# Side-chain preferences at a nanobody interface with acyl carrier protein

The target is an acyl carrier protein from Cystobacterineae, with the sequence: MADIVTEAVAEIRRIVREELEFEGAVEPSHDLLRDLQLDSLGLTVLAVGLENRFRVLLSEEDAQGVRTVEDLARLVAARVEAAKPDVGAHP

The starting nanobody (VHH) has the sequence: QWQLVESGGGLVQAGGSLRLSCTASGRSFGTGVTGWYRQTAGNEREWVAFISIGGSTKYADSVKGRFTISRDNAKNTVYLQMNSLKPEDTAVYYCARHEFRPGAVFGTTYWGQGTPVTVSS

Modelled complex:
């Protein structure tokens, strides 16, 4: 099973390339604003898509310091981990 | 005091059309991204269409070719023209405004109250 960061990178790549129709490569080190050239519309589509796919909330306060694809993927993974009910029945 | 007010929902037969309106009171639409979301019973709210300050648009795959978002700045109103409606389009439709601070990668979201749309088979 791929880890959540890896899954989030893949989903970011899919949204940026397919839904936003970006023609270039999408790599973890790429800057969301400079390299992917996302404007407010693109950022909105990306954020909402990730929230829906991973069932998390992404707020402006939580996104301070997020610049790259990898930064965003790590934020998504952190929100998924915080939302897990991992204290359910003991395995 | 400002708010987003949706209107234009209702009951329509499959294949029909509706136009939803979203009017902002107190502030204009000129500084962010305005869009439409919908929520079906028992499901998460999903985005449908967005329009940017510059007039660029994006649509969810499920509505491409059938729905058109547009804006009238003089009336502070955003429209969603929904054509070729299907029963699966049945939902409460919400208008939302996303305000961005300079350099921010996420915006603050303001929601309308919702307007129900029912598409009967």
């Amino acid at each position: 099973m791929a880890d959540i960061v890896t899954e989030a990178v893949a989903e970011i790549r899919r949204i940026v390339r397919e839904e936003l129709e970006f023609e270039g490569a999408v790599e973890p080190s790429h800057d969301l604003l400079r390299d992917l050239q996302l404007d407010s519309l693109g950022l909105t589509v990306l954020a909402v898509g990730l929230e829906n796919r991973f069932r998390v909330l992404l707020s402006e306060e939580d996104a301070q310091g997020v610049r790259t694809v990898e930064d965003l993927a790590r934020l998504v993974a952190a929100r998924v981990e915080a939302a897990k009910p991992d204290v359910g029945a003991h395995p | 005091q400002w708010q987003l007010v949706e209107s234009g929902g209702g009951l329509v037969q499959a294949g029909g059309s509706l136009r939803l309106s979203c009017t902002a009171s107190g502030r204009s639409f000129g500084t962010g991204v305005t869009g439409w979301y919908r929520q079906t019973a028992g499901n998460e709210r999903e985005w449908v269409a967005f329009i940017s300050i510059g007039g660029s648009t994006k649509y969810a795959d499920s509505v491409k070719g059938r729905f058109t978002i547009s804006r009238d700045n003089a009336k502070n109103t955003v429209y969603l023209q929904m054509n070729s409606l299907k029963p699966e389009d049945t939902a409460v439709y919400y208008c939302a405004r996303h305000e961005f601070r300079p350099g921010a990668v996420f915006g603050t979201t303001y929601w309308g109250q919702g307007t129900p749309v029912t598409v009967s088979s």

The site centres on the target's helical residues from Ser40 to Val48, which present a largely hydrophobic surface, and extends to its Arg55 and the stretch from Leu58 to Val66. The nanobody covers the helical surface with its three CDRs and part of its framework, and CDR3 also reaches the region around target Glu60. Numbering is sequential along each chain and follows no antibody scheme.

All structures and binding effects described here are computed predictions, not measurements. Each design introduces substitutions into the best nanobody so far, termed the incumbent, and is compared with it.

## CDR2 and CDR3 around the helical surface

The first design carries S56W in CDR2, where Ser56 only grazes target Leu41. Binding is predicted to worsen, and the starting sequence remains the incumbent. The complex cannot be modelled reliably, so no contacts can be assigned to the tryptophan, although its bulk is a plausible obstacle.

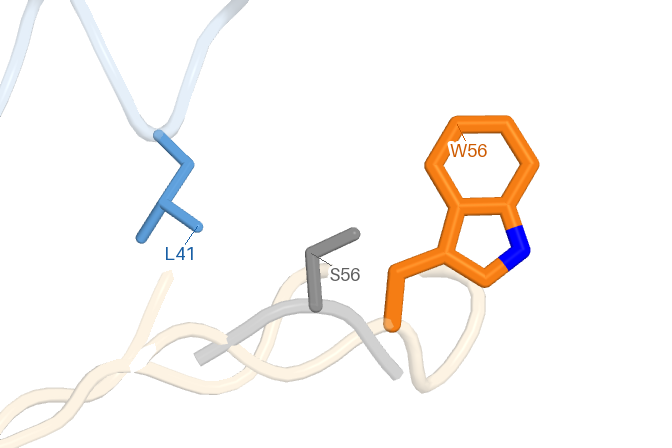
S56W is shown beside target Leu41, with the old side chain in gray, the new one in orange and the target in blue. The close-ups each come from a single predicted structure, whose polar contacts are dashed; the description keeps to bonds found in a majority of the models.

S56R replaces the same lightly engaged serine with arginine. The predicted effect on binding is positive, and this design becomes the incumbent. Arg56 forms a salt bridge with target Asp39 and lies against Leu41, while nanobody Trp47 loses contact with target Val45. Arginine probably suits this spot because its flexible aliphatic stem can cover the leucine while its charged tip reaches the neighbouring acid.

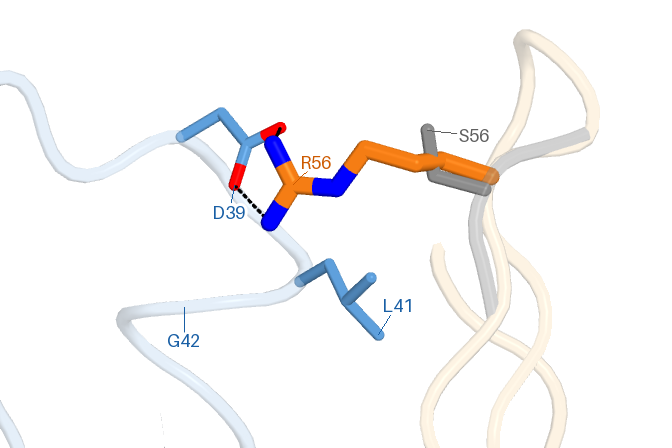
S56R is shown with target Asp39, Leu41 and Gly42.

The next design combines T57W in CDR2 with F100E in CDR3. Thr57 scarcely meets target Leu41, whereas Phe100 rests on target Ser40 and Leu43. Modelled target engagement is reduced relative to the incumbent, and neither substitution is kept. No dependable binding geometry emerges. Placing a carboxylate beside a leucine may be costly, but so may the added tryptophan, and their effects cannot be separated.

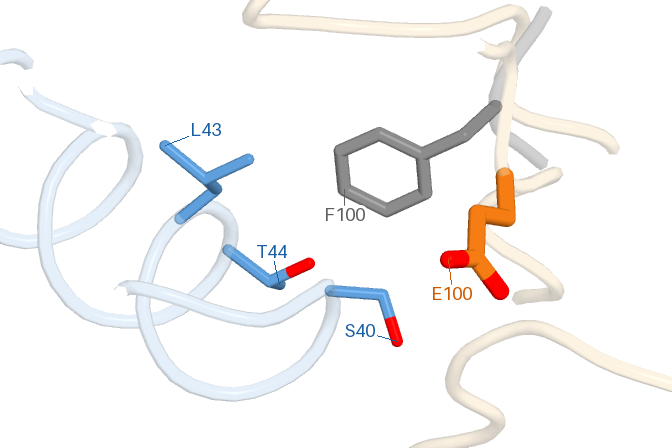
F100E is shown with target Ser40, Leu43 and Thr44.

H98N alters a CDR3 histidine that sits against target Thr44. The substitution seems to diminish predicted affinity and is discarded. Asn98 still touches that threonine, and nanobody Ser52 gains contact with target Leu41, so the contacts do not explain the decline. The smaller amide may fill the space less well than the ring.

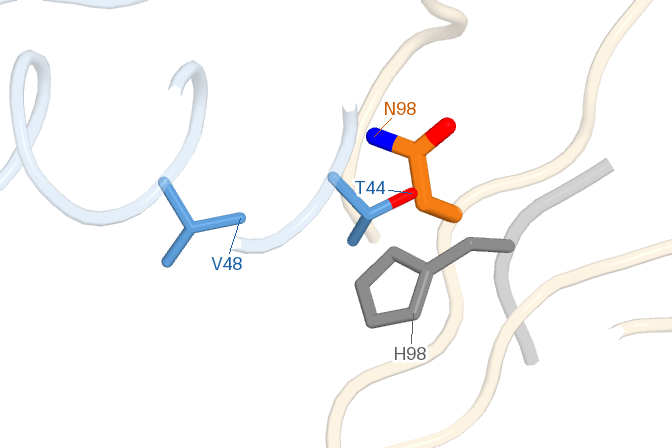
H98N is shown with target Thr44 and Val48.

## The Glu60 region and the CDR2 margin

F106L changes a CDR3 phenylalanine that contacts target Ala47, Leu58, Ser59, Ala63, Leu72 and Leu75. In predicted binding, the variant outperforms the incumbent and takes its place. Leu106 retains only Leu58, Ser59 and Ala63 of that patch, but nanobody Gly107 gains a backbone-to-backbone hydrogen bond with target Glu60, and nanobody Ser52 meets target Leu41. A smaller hydrophobic side chain may let the loop settle where the backbones can pair, which would make fit more important here than breadth of contact.

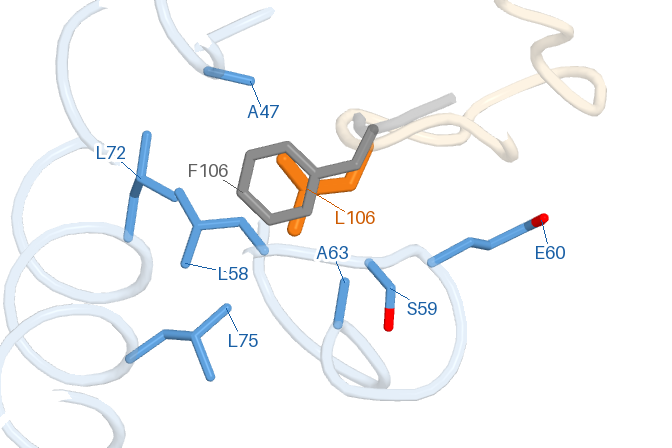
F106L is shown with target Ala47, Leu58, Ser59, Glu60, Ala63, Leu72 and Leu75.

T57R places arginine at the CDR2 position where threonine brushes target Leu41. Predicted binding holds, and the incumbent stands. Arg57 is just as peripheral, although framework Tyr37 gains contact with target Val48. Unlike its neighbour Arg56, it finds no acidic partner, suggesting that the value of a positive charge depends on its placement.

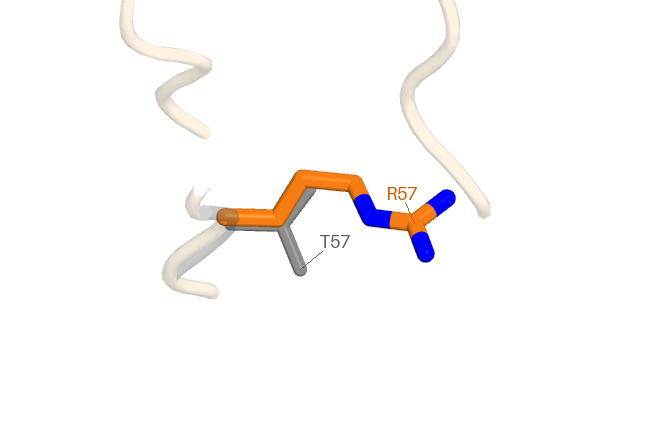
T57R is shown with no target residue near enough to draw.

R101K exchanges basic residues in CDR3, where Arg101 lies against target Glu60 and forms a salt bridge with it. The computed effect on binding is neutral, so arginine stays. Lys101 preserves both interactions, implying that either cation can serve. Elsewhere, nanobody Tyr37 picks up target Val48 and nanobody Ser52 parts from target Leu41.

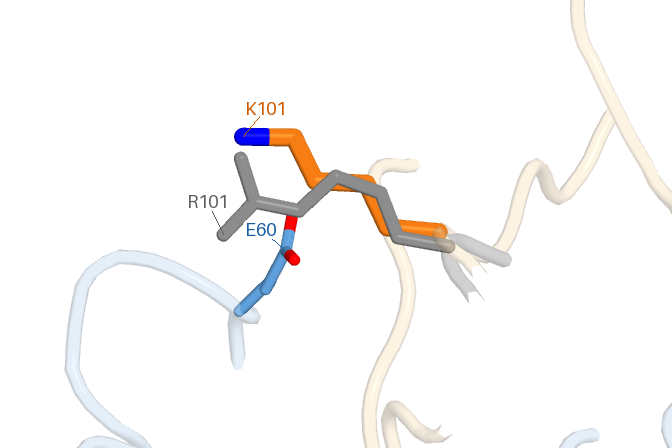
R101K is shown with target Glu60.

L106H replaces the leucine that rests on target Leu58, Ser59 and Ala63. Predicted engagement falls far below that of the incumbent, which is retained. His106 touches target Ala47 and Leu58 and hydrogen-bonds to the latter's backbone; again, nanobody Tyr37 gains its contact and Ser52 loses its own. The new bond probably fails to repay the cost of stripping water from a polar ring in a mostly hydrophobic patch.

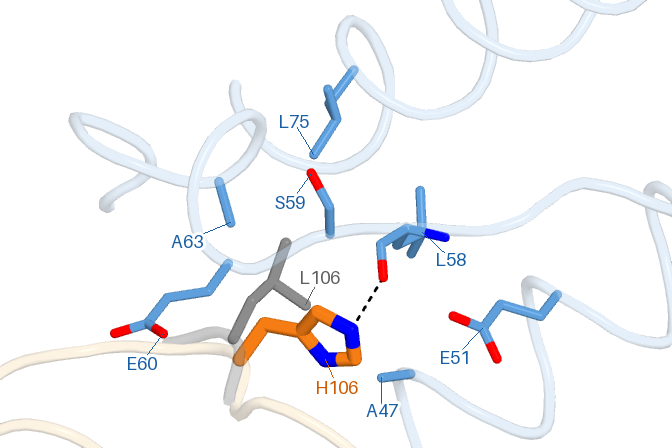
L106H is shown with target Ala47, Glu51, Leu58, Ser59, Glu60, Ala63 and Leu75.

## The helical face at Leu41 and Thr44

V33Q alters the CDR1 valine that covers target Ser40, Leu41 and Thr44. It appears to lower computed affinity and is not carried forward. Gln33 hydrogen-bonds to target Ser40, Thr44 and the backbone of Leu41, a residue it still lies against. The framework also gains contacts: Tyr37 touches target Val48, the Arg45 backbone bonds to target Asn52, and Trp47 bonds to target Glu19. These gains do not account for the outcome. Such hydrogen bonds may merely replace those made with water, whereas valine offers a compact nonpolar fit.

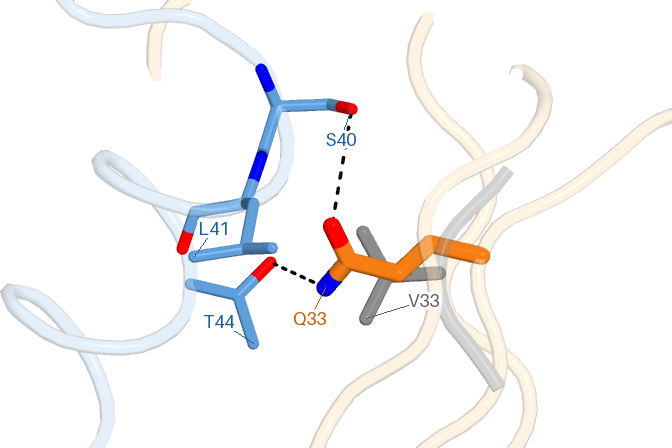
V33Q is shown with target Ser40, Leu41 and Thr44.

F50H changes the CDR2 ring lying across target Leu41, Thr44 and Val45. The variant greatly underperforms the incumbent in predicted binding and is set aside. His50 touches the same residues and nanobody Tyr37 reaches target Val48, but the backbone bond between nanobody Gly107 and target Glu60 disappears. The likely difficulty is a polar ring on a surface better matched to phenylalanine, perhaps compounded by the lost bond.

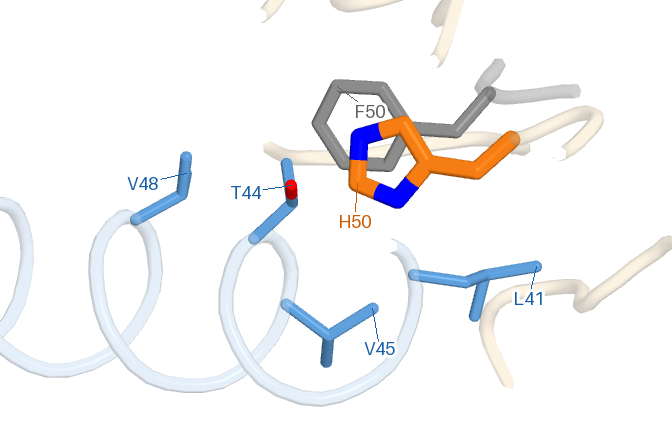
F50H is shown with target Leu41, Thr44, Val45 and Val48.

## CDR3 and the target loops

G103D and G107A together replace two CDR3 glycines. Gly103 skims target Leu33, and Gly107 makes the backbone bond to target Glu60. Binding is predicted to improve, and both substitutions enter the incumbent. Asp103 makes only glancing contact with target Leu33 and Arg67, Ala107 keeps the backbone bond, and nanobody Ser52 leaves target Leu41. Replacing glycines may restrain the loop in its bound shape, and an acid near target Arg67 may add attraction, but neither substitution can be credited alone.

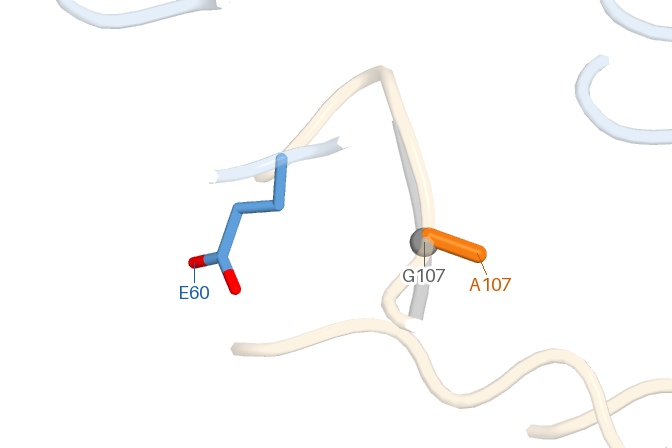
G107A is shown with target Glu60.

V105M is next paired with L106F. Val105 contacts target Leu32, Leu33 and Val66, while Leu106 contacts target Leu58, Ser59 and Ala63. The predicted effect on binding is strongly negative, and the pair is dropped. Met105 keeps the valine's partners and Phe106 regains target Ala47, Leu72 and Leu75, but nanobody Ala107 loses its backbone bond to target Glu60. This fits the idea that phenylalanine hinders backbone pairing, although methionine may share responsibility.

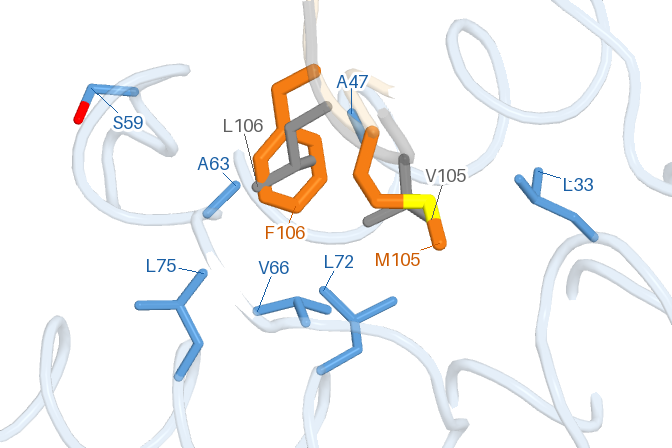
V105M and L106F are shown with target Leu33, Ala47, Ser59, Ala63, Val66, Leu72 and Leu75.

R101K recurs in the altered loop, where Arg101 still pairs with target Glu60. Modelled engagement is comparable to that of the incumbent, which keeps arginine. Lysine again maintains both the close contact and the salt bridge, supporting the view that the shared charge matters more than the group carrying it.

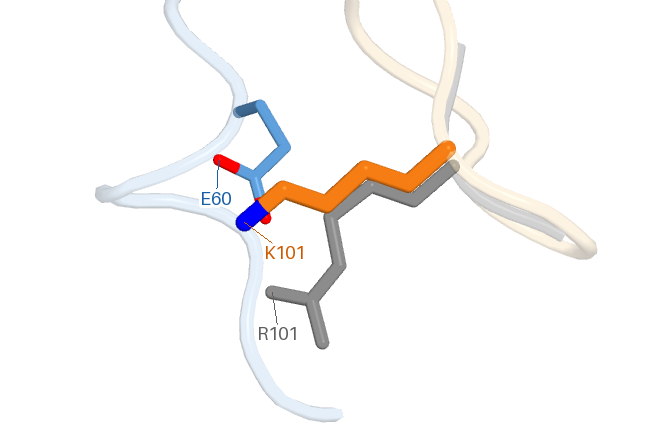
R101K is shown again beside target Glu60.

V105I slightly enlarges the valine that sits against target Leu32, Leu33 and Val66. It seems to leave predicted affinity intact and is not adopted. Ile105 keeps those partners and also reaches target Leu43. This hydrophobic patch apparently has room for an extra carbon but offers little return for it.

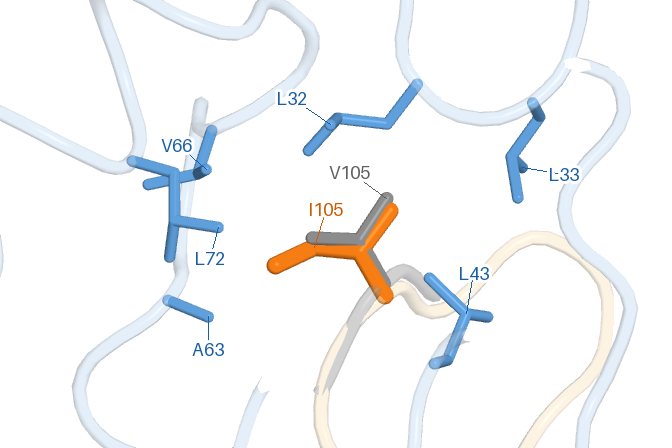
V105I is shown with target Leu32, Leu33, Leu43, Ala63, Val66 and Leu72.

## The rim of the interface

I53D puts an acid in place of a CDR2 isoleucine that has no persistent contact with the target. The variant's computed binding surpasses the incumbent's, and the substitution is carried forward. Asp53 has no lasting partner either, so direct contacts do not explain the gain. A charged side chain may simply be better suited to a position that the target leaves uncovered.

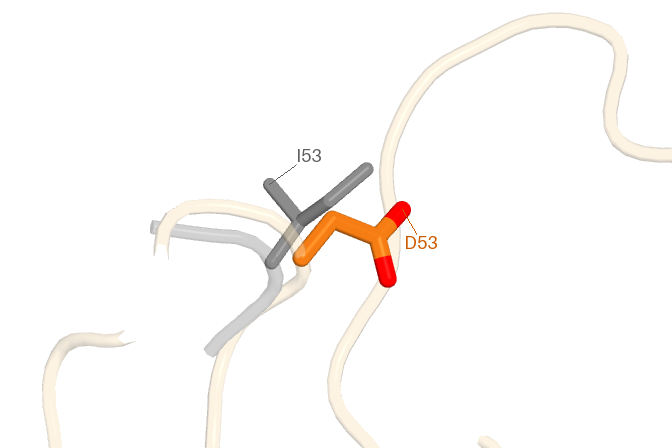
I53D is shown with no target residue within drawing range.

K58Y replaces a CDR2 lysine that hydrogen-bonds to the backbone of target Glu19 and leans on target Leu41 and Val45. Binding is expected to hold, and lysine remains. Tyr58 keeps the hydrophobic contacts, and both touches and hydrogen-bonds to target Glu19. Each side chain offers a nonpolar body with a polar tip, which may explain their equivalence.

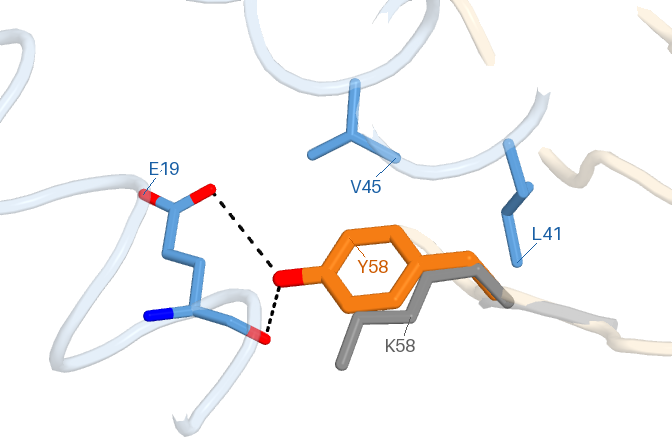
K58Y is shown with target Glu19, Leu41 and Val45.

D103E lengthens the CDR3 aspartate, whose backbone hydrogen-bonds to target Arg67 in the current incumbent. The modelled effect on binding is neutral, and aspartate stays. Glu103 retains that bond and adds a salt bridge to the same arginine. Competition from water and the cost of ordering flexible side chains may cancel the added attraction.

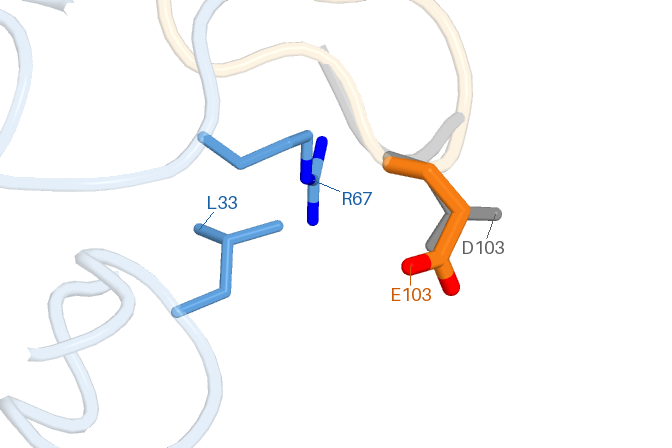
D103E is shown with target Leu33 and Arg67.

T57I substitutes a hydrophobic residue for the threonine at the fringe of target Leu41. Predicted engagement is similar to that of the incumbent, which is unchanged. Ile57 remains marginal, and nanobody Lys58 loses contact with target Val45. As with arginine here, the side chain probably engages too little of the target to matter much.

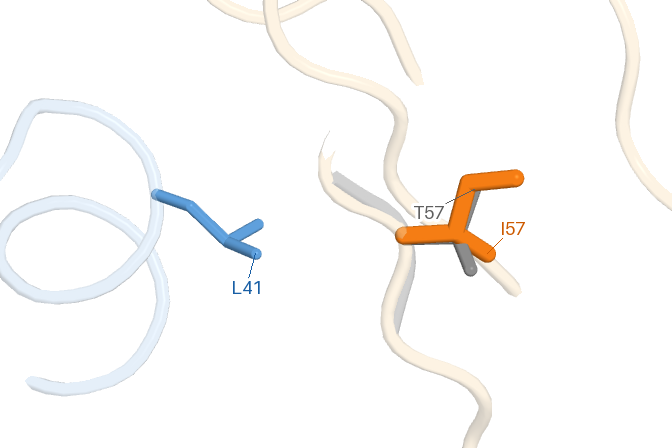
T57I is shown with target Leu41.

## What the target favors in a binder

The best design overall carries I53D, S56R, G103D, F106L and G107A. Its predicted binding is far better than that of the starting nanobody, and its interface is modelled with confidence.

Its sequence is: QWQLVESGGGLVQAGGSLRLSCTASGRSFGTGVTGWYRQTAGNEREWVAFISDGGRTKYADSVKGRFTISRDNAKNTVYLQMNSLKPEDTAVYYCARHEFRPDAVLATTYWGQGTPVTVSS

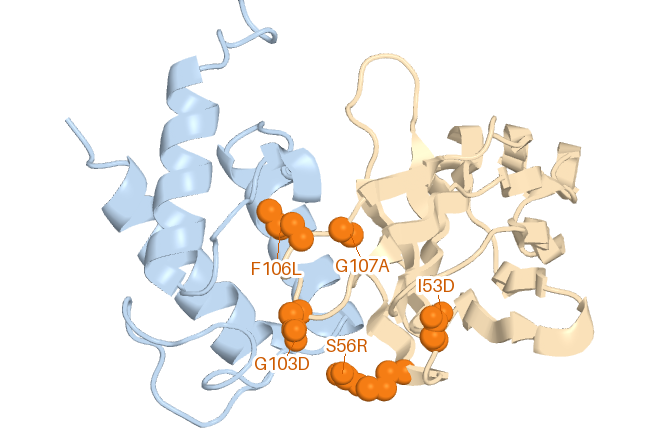
The whole final complex is shown with the target in pale blue, the nanobody in pale orange and the side chains that differ from the start as orange spheres.

The predictions favor nonpolar coverage of the target's helical face, with compact Val33 and aromatic Phe50 over target Leu41 and Thr44. Histidine is preferred to asparagine at nanobody position 98, and Phe100 covers target Ser40 and Leu43, although its contribution is not isolated. Further along CDR3, valine or isoleucine suits position 105, and leucine is the best residue tried at 106, apparently because it stays hydrophobic while allowing the backbone at 107 to pair with target Glu60. Asp103 and Ala107 are jointly favored over glycines.

Around this core, the favored arrangement places nanobody Arg56 against target Asp39 and either arginine or lysine at 101 against target Glu60. Lysine or tyrosine serves at 58, position 57 accepts threonine, arginine or isoleucine, and aspartate is preferred to isoleucine at 53. Nanobody Glu44, Trp47 and Thr108 contact target Arg55, Val48 and Glu60 respectively, but their importance is untested.

The predictions argue most strongly against histidine at 50 or 106 and against Met105 combined with Phe106. They also disfavor glutamine at 33, tryptophan at 56, and Trp57 combined with Glu100. On this target, they favor well-fitted hydrophobic side chains bordered by complementary charges, and extra hydrogen bonds do not make up for polar residues placed in the core.